# Mutating a nanobody against a Paenibacillus NIPSNAP domain-containing protein

A binder that covers charged side chains takes them away from water and must offer something in return. The site considered here, on a NIPSNAP domain-containing protein from Paenibacillus, posed this problem by mixing acidic groups and a lysine with nonpolar helical surface. All structures and binding effects below, however plausible, were computed rather than measured.

Target sequence: MNKVFVEYRIDGEAREDYLQFMQSMGEGARFELYEGTDQPNLFVELWSGLDKEGYLRLKEERLNEETGPWAKLNGMVSGGKDKVHIWHFQKVR

Starting nanobody: QVQLQESGGGLVQAGGSLRLSCAVSGSSSYIFFTDWYRQAPGKQRELVASLSRGGYASYADSVKGRFTITRDNAKNTVYLQMNSLKPEDTAVYYCHADRSDTGRYRDAEHYWGQGTQVTVSS

Structure prediction before any mutation:
């Protein structure tokens, strides 16, 4: 019902390492991963089933955990973690 | 199964340079990242530089353009070249690796060196 969207652009030089990282994370994945069809290296993660508490925990994990795996992903993002956009959306129809 | 040993720390004047070394011993299969962290007194440990298995290097904003992480596969050693050092770079620097026995990153465990002190005098 509710979705969390995580959007960022990956540095072109990091693309292959990013894809390998996400493949290593994505077995049994809790999210779907999309790339812009006209926007190379623009990626969107789509997370399902997170309530507001789960969204806030995900946001904290993604942006503030220096020893977590996502800190490494943030290093591959063009503009760094400040350019990792995370939103929680409710289904309207 | 993996041991990390840092060396190369010391006292240096602002504007100077140091090169830290991290010798990696034991099985290096399934190491996903080898990194440098640092911790100043009273501060949380922060990621400084990271090197992926494929060789992509990333850096904290505070050190970009000044620090360079590299790897010598023949010596199983990762380096942090630190140039244009500032007093705020003073910290204990730790080598770190993410490694798993399964080849899956989500199973990865943290391995830490003992740390090496870097002191930058003004």
């Amino acid at each position: 019902m509710n979705k969390v969207f995580v959007e960022y652009r990956i540095d072109g030089e990091a693309r292959e390492d990013y894809l390998q990282f996400m493949q290593s994370m994505g077995e049994g994945a809790r999210f779907e991963l999309y790339e812009g069809t006209d926007q190379p290296n623009l990626f969107v993660e789509l997370w399902s089933g997170l309530d507001k508490e789960g969204y806030l925990r995900l946001k904290e994990e993604r942006l503030n955990e220096e020893t977590g795996p996502w800190a490494k992903l943030n290093g591959m993002v063009s503009g760094g973690k400040d350019k990792v956009h995370i939103w929680h959306f409710q289904k309207v129809r | 199964q993996v041991q990390l040993q840092e060396s190369g720390g010391g006292l240096v004047q602002a504007g100077g340079s140091l090169r830290l070394s991290c010798a990696v011993s034991g099985s290096s299969s399934y190491i996903f990242f080898t990194d440098w962290y640092r911790q100043a007194p009273g501060k949380q440990r922060e990621l400084v530089a990271s090197l992926s298995r494929g060789g992509y290097a990333s850096y904290a904003d505070s050190v970009k353009g000044r620090f360079t992480i590299t790897r010598d596969n023949a010596k199983n050693t990762v380096y942090l070249q630190m140039n244009s050092l500032k007093p705020e770079d003073t910290a204990v620097y730790y080598c770190h690796a993410d490694r798993s026995d399964t080849g899956r990153y989500r199973d990865a465990e943290h391995y830490w060196g003992q740390g090496t002190q870097v002191t930058v005098s003004s």

Numbering is sequential along each chain and follows no antibody scheme. Each mutant was made from, and compared with, the current lead, initially the starting nanobody. Mutated residues belong to the binder, and the partners they contact belong to the target.

## S50G and R53E

In CDR2, Ser50 grazed target Lys72 and Arg53 grazed target Asp17. Predicted affinity dropped sharply, and no reliable pose emerged. Glycine may have loosened the strand, or glutamate may have been repelled by Asp17.

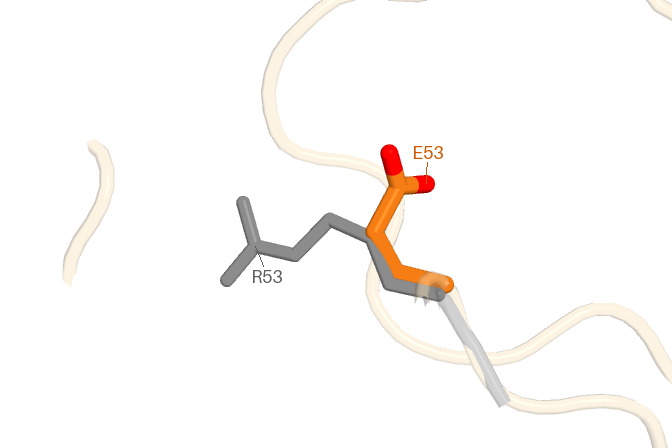
R53E laid onto the earlier pose, with no target residue near enough to draw; close-ups show old side chains in gray, new ones in orange and target residues in blue. Only one of the repeated predictions is pictured each time, with dashes for its possible hydrogen bonds; some don't hold up in repeat predictions, and the text doesn't count them.

## Y30R and R104N

Tyr30 in CDR1 had no steady partner, while Arg104 in CDR3 formed a salt bridge with target Glu27. The model expected binding to hold. Arg30 also lacked a partner, and Asn104 only brushed Ser24 and Met25, suggesting that the bridge was dispensable. Neither mutation was kept.

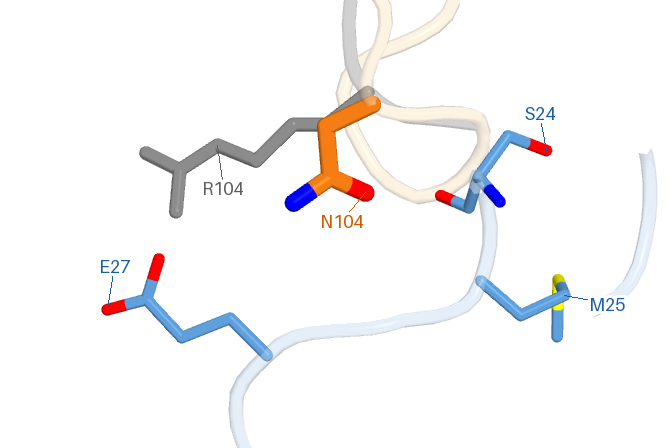
R104N with target Ser24, Met25 and Glu27.

## R104Y and H110K

This mutant replaced the same arginine and CDR3 His110, which skimmed target Thr67. Predicted affinity was maintained relative to the current lead, which stayed in place. Tyr104 rested on Ser24. Lys110 hydrogen-bonded to the Thr67 backbone but approached target Lys72, so repulsion may have offset any gain.

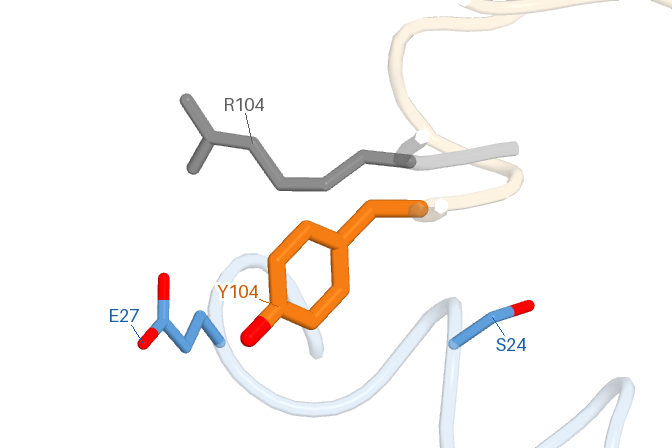
R104Y with target Ser24 and Glu27.

## S28I and R104N

Ser28 in CDR1 had no stable contact, and Arg104 still paired with Glu27. Computed affinity was flat, and the lead was unchanged. Ile28 found no partner and Asn104 scarcely reached Ser24 and Glu27, again implying that the bridge contributed little.

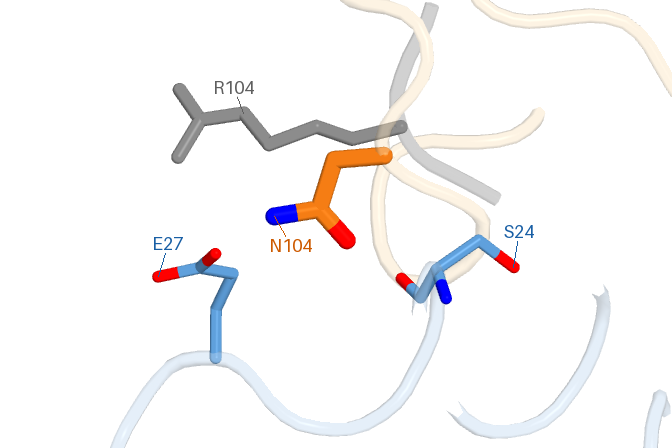
R104N with target Ser24 and Glu27.

## S52R and R104E

Ser52 in CDR2 packed against and hydrogen-bonded to target Asp17, while Arg104 bridged to Glu27. The model expected binding to fall steeply and could not place the mutant confidently. Arginine may have been too large for the serine's niche, or Glu104 may have repelled Glu27.

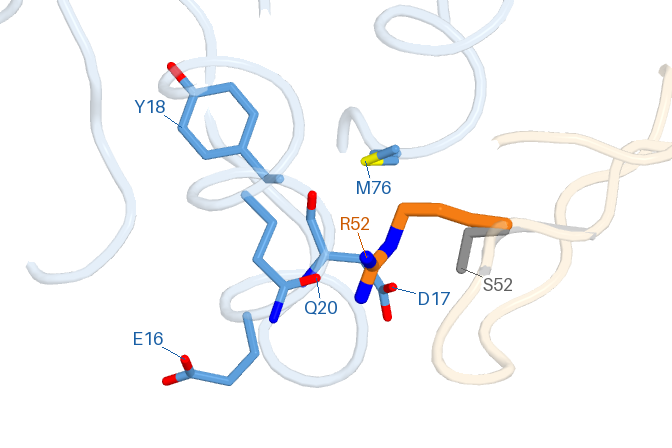
S52R laid onto the earlier pose, with target Glu16, Asp17, Tyr18, Gln20 and Met76.

## G55Y and H110S

Gly55 in CDR2 lay at the fringe of target Asp17, and His110 at the fringe of Thr67. Predicted affinity increased, and this mutant became the current lead. Tyr55 still only grazed Asp17, Ser110 had no steady partner, and binder Leu47 moved its packing from Lys72 to Ala71. These contacts did not explain the gain.

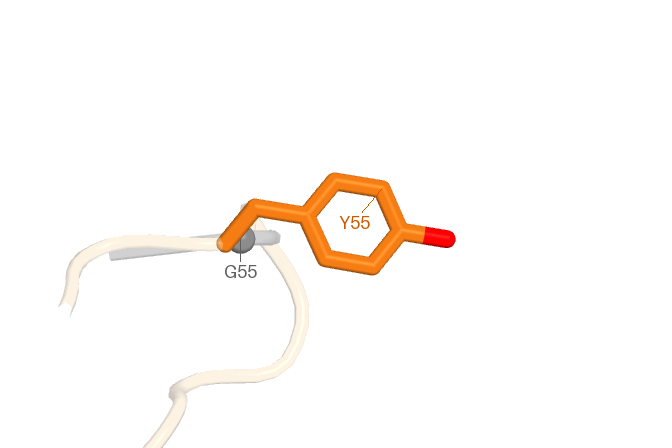
G55Y, with no target residue near enough to draw.

## D35T and G54S

Asp35 in CDR1 packed and formed a salt bridge with target Lys72, and the Gly54 backbone in CDR2 hydrogen-bonded to Asp17. Computed affinity stayed level, so neither mutation was retained. Thr35 still packed on Lys72 and Ser54 bonded to Asp17. A charge at position 35 thus seemed unnecessary.

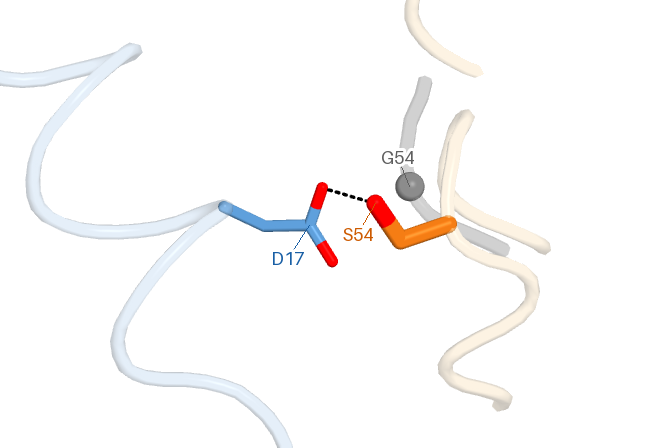
G54S with target Asp17.

## G54F and Y105F

Gly54 bonded to Asp17, while CDR3 Tyr105 covered target Phe21, Ser24, Met25 and Pro69 and shared a backbone hydrogen bond with Ser24. The model expected much weaker binding and gave no dependable pose. A ring at position 54 may have crowded a turn that had accepted serine, although the lost tyrosine hydroxyl could also have mattered.

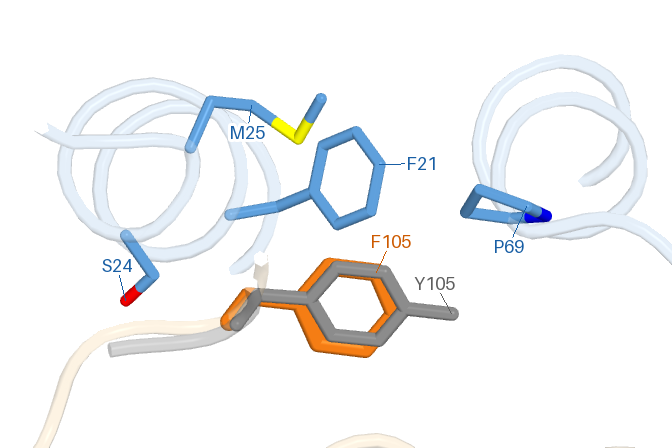
Y105F with target Phe21, Ser24, Met25 and Pro69.

## S50T and R104P

In the current lead, Ser50 lightly touched Lys72 and Arg104 merely brushed Ser24. Predicted affinity was maintained, and the lead stood. The pose shifted, however, with Thr50 packing on Lys72 and Pro104 on target Trp47 and Trp70. Binder Phe32 gained contacts while Leu47 and Tyr105 lost some, which may have balanced out.

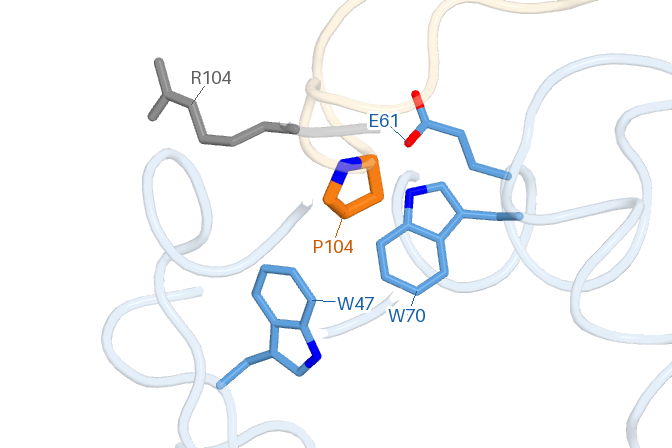
R104P, with the old binder laid onto the new pose, beside target Trp47, Glu61 and Trp70.

## D35S and S50N

Both residues faced target Lys72, Asp35 through its salt bridge and Ser50 only marginally. Computed affinity went up, and the mutant became the current lead. Ser35 hydrogen-bonded to the lysine, while Asn50 and framework Tyr37 now packed against it. Neutral polar groups may have enclosed the lysine at a lower desolvation cost, with binder Asp98 still supplying a countercharge. Neither mutation could be credited alone.

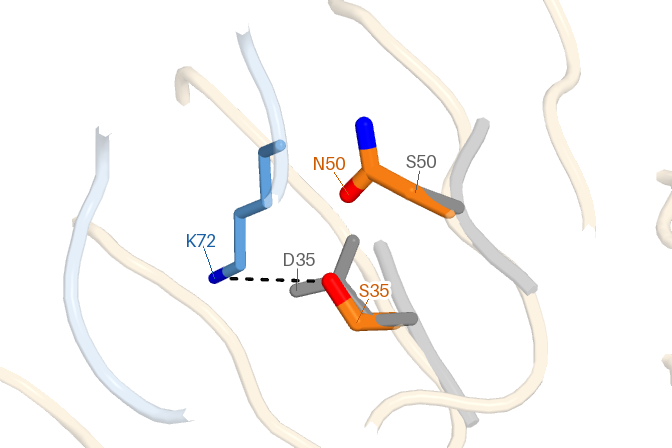
D35S and S50N with target Lys72.

## H96D and G103T

In CDR3, His96 hydrogen-bonded to Lys72 and Gly103 skimmed Ser24. The model expected binding to fall substantially. Asp96 formed a salt bridge with Lys72, but Thr103 had no steady partner and binder Tyr105 lost its hold on Phe21 and Ser24. Distortion of the loop probably outweighed the new ion pair.

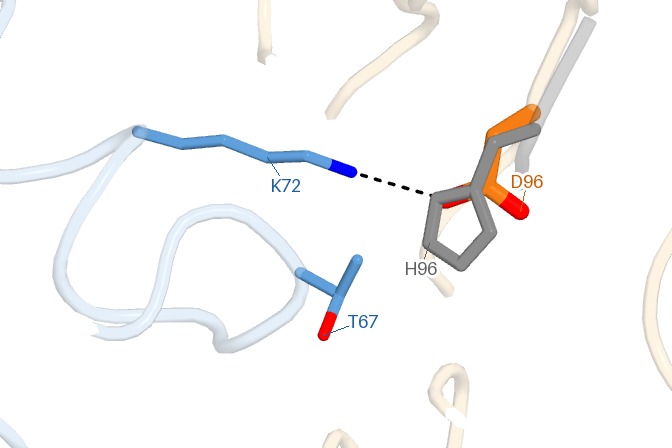
H96D with target Thr67 and Lys72.

## N50L and Y56R

Asn50 packed on Lys72, while CDR2 Tyr56 hydrogen-bonded to target Asp11 and lay against Asp11, Glu13, Ala14, Asp17 and Met76. Predicted affinity decreased greatly, and no credible pose was found. Despite the nearby acids, arginine may have substituted poorly for the ring, and leucine offered the lysine no polar group.

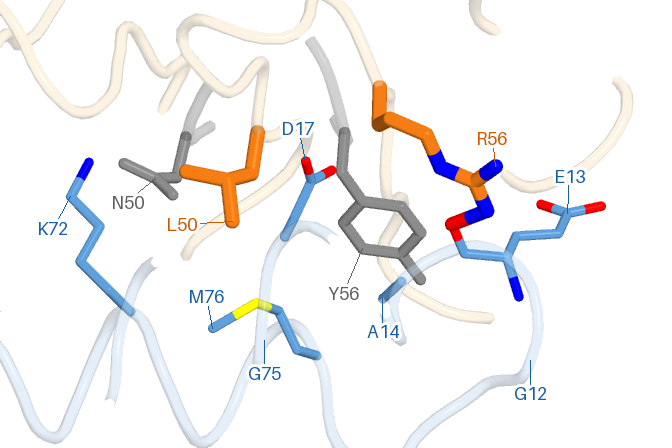
Y56R and N50L with target Gly12, Glu13, Ala14, Asp17, Lys72, Gly75 and Met76.

## Y56F and H96F

Tyr56 and His96 made hydrogen bonds to target Asp11 and Lys72, respectively. Computed affinity was far down. The pose shifted and neither phenylalanine kept a steady contact, suggesting that one or both bonds had helped to position the nanobody.

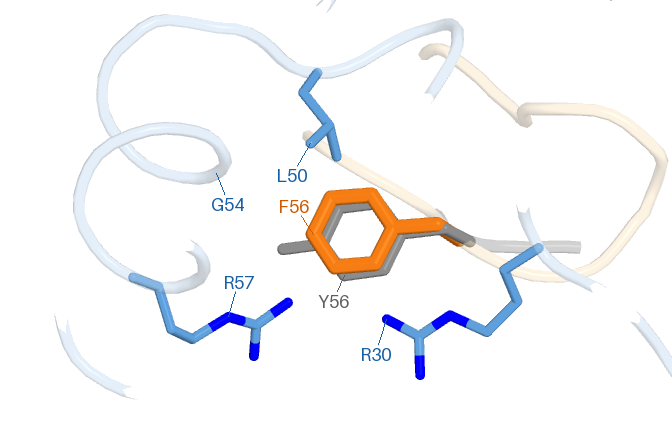
Y56F, with the old binder laid onto the new pose, beside target Arg30, Leu50, Gly54 and Arg57.

## Y55Q and Y56H

Tyr55 grazed Asp17, whereas Tyr56 spanned the patch from Asp11 to Met76. The model expected binding to weaken markedly. Gln55 remained peripheral, and His56 kept Glu13, Ala14 and Met76 but lost Asp11 and Asp17, probably because it was too short. A restored salt bridge from binder Arg104 to Glu27 did not compensate.

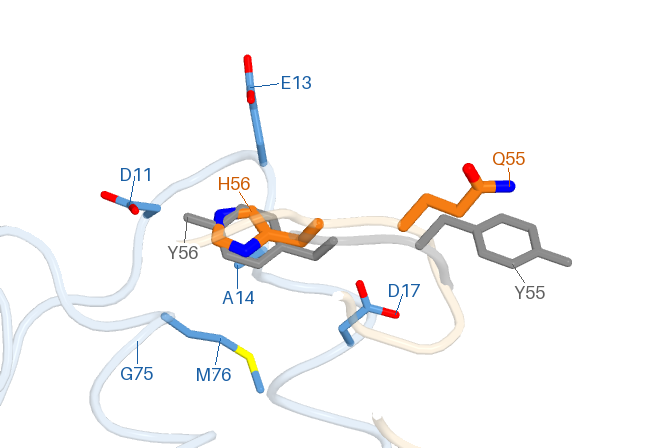
Y56H and Y55Q with target Asp11, Glu13, Ala14, Asp17, Gly75 and Met76.

## S35D and S110H

Ser35, which bonded to Lys72, and Ser110, which had no steady partner, reverted to their starting identities. Predicted affinity decreased severely, with no trustworthy pose. Since the starting nanobody had accommodated both residues, they may have been incompatible with the later changes, perhaps Asp35 with Asn50.

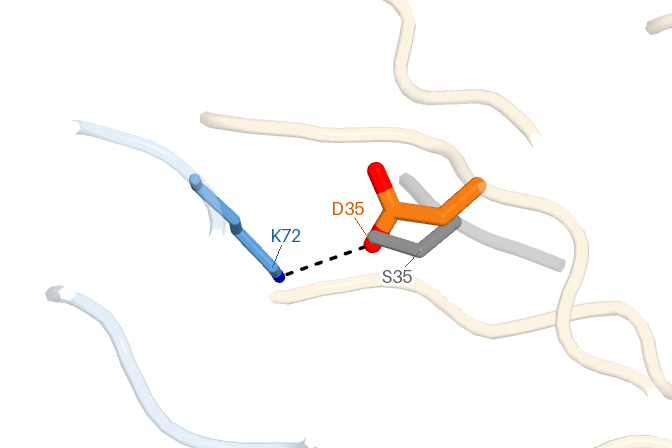
S35D with target Lys72.

## Y56F and Y105F

This mutant removed the hydroxyls from Tyr56, bonded to Asp11, and Tyr105, seated on the Phe21 patch. Computed affinity was down, though less drastically. Phe56 lost Asp11 and Asp17, while Phe105 lost only Met25. The missing Asp11 bond was a likely cause, but was not isolated. Because the pose survived Y105F here, G54F became the likelier source of the earlier lost pose.

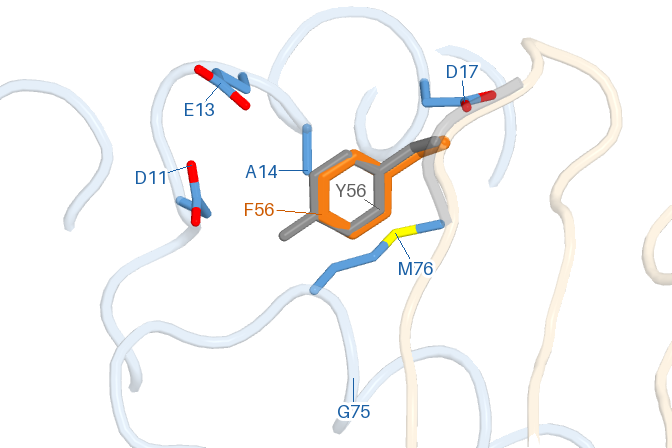
Y56F with target Asp11, Glu13, Ala14, Asp17, Gly75 and Met76.

## F33W and Y56W

Phe33 in CDR1 packed on target Phe21 and Lys72, and Tyr56 retained its bond to Asp11. The model expected binding to fall a long way. Trp33 additionally reached Met76 and Trp56 reached Gly75, but the Asp11 bond and Asp17 contact disappeared. Larger rings apparently could not replace that polar fit.

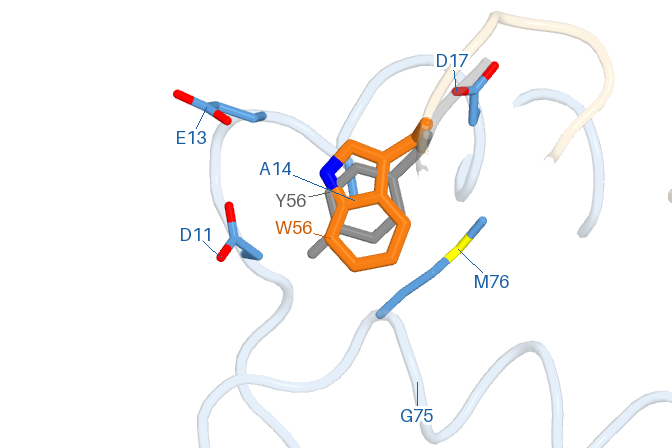
Y56W with target Asp11, Glu13, Ala14, Asp17, Gly75 and Met76.

## D98L and Y105F

Asp98 in CDR3 formed a salt bridge with Lys72, and Tyr105 covered the Phe21 patch. Predicted affinity decreased heavily, and the model settled on no convincing pose. As Phe105 had proved compatible with the pose, the likelier cause was leaving the enclosed lysine without a countercharge.

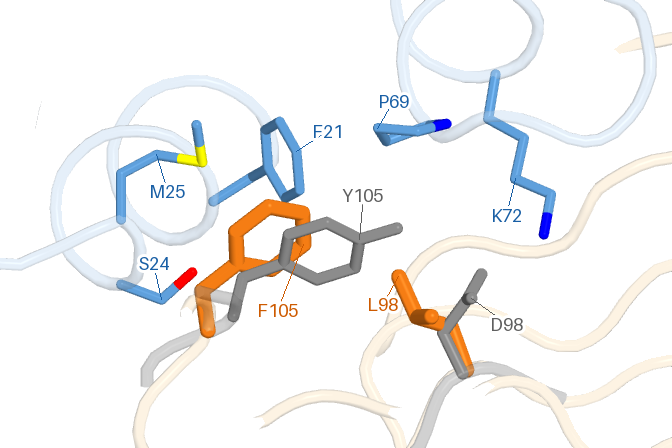
Y105F and D98L laid onto the earlier pose, with target Phe21, Ser24, Met25, Pro69 and Lys72.

## The resulting design

The best design carried G55Y, H110S, D35S and S50N. It was predicted to bind far better than the starting nanobody, through a confidently modelled interface.

Final sequence: QVQLQESGGGLVQAGGSLRLSCAVSGSSSYIFFTSWYRQAPGKQRELVANLSRGYYASYADSVKGRFTITRDNAKNTVYLQMNSLKPEDTAVYYCHADRSDTGRYRDAESYWGQGTQVTVSS

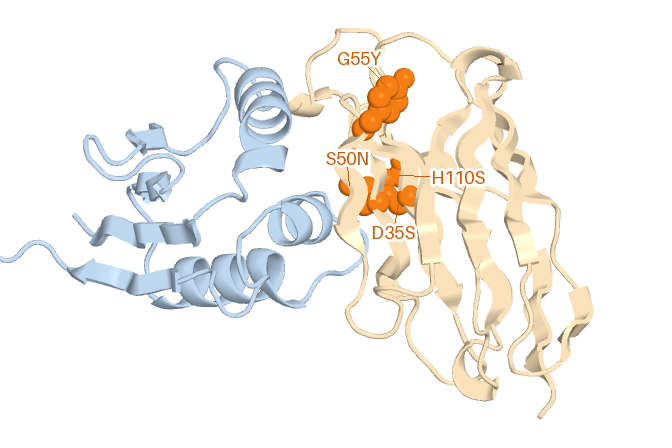
The final complex, with the target in pale blue, the binder in pale orange and side chains differing from the start as orange spheres.

## What the predictions favored

The predictions favored surrounding target Lys72 with one acid, binder Asp98, together with polar Ser35, Asn50 and His96 and packing from Phe33, Tyr37 and Leu47. Framework Tyr37 and Leu47 also hydrogen-bonded to target Glu66. Across from target Asp11 and Asp17, they favored Tyr56, which combined a ring with a well-placed hydroxyl, and small residues at binder positions 52 and 54. The target's Phe21 patch was served by an aromatic residue at position 105, preferably tyrosine.

Binder position 104 tolerated varied neutral residues, and its salt bridge appeared optional. Tyr55 and Ser110 were favored as a pair, without an evident contact explanation. With the caveat that all mutations were tested in pairs, the predictions argued against replacing Tyr56, adding bulk at 52 or 54, and placing either additional acids or nonpolar substitutes for the polar residues around target Lys72.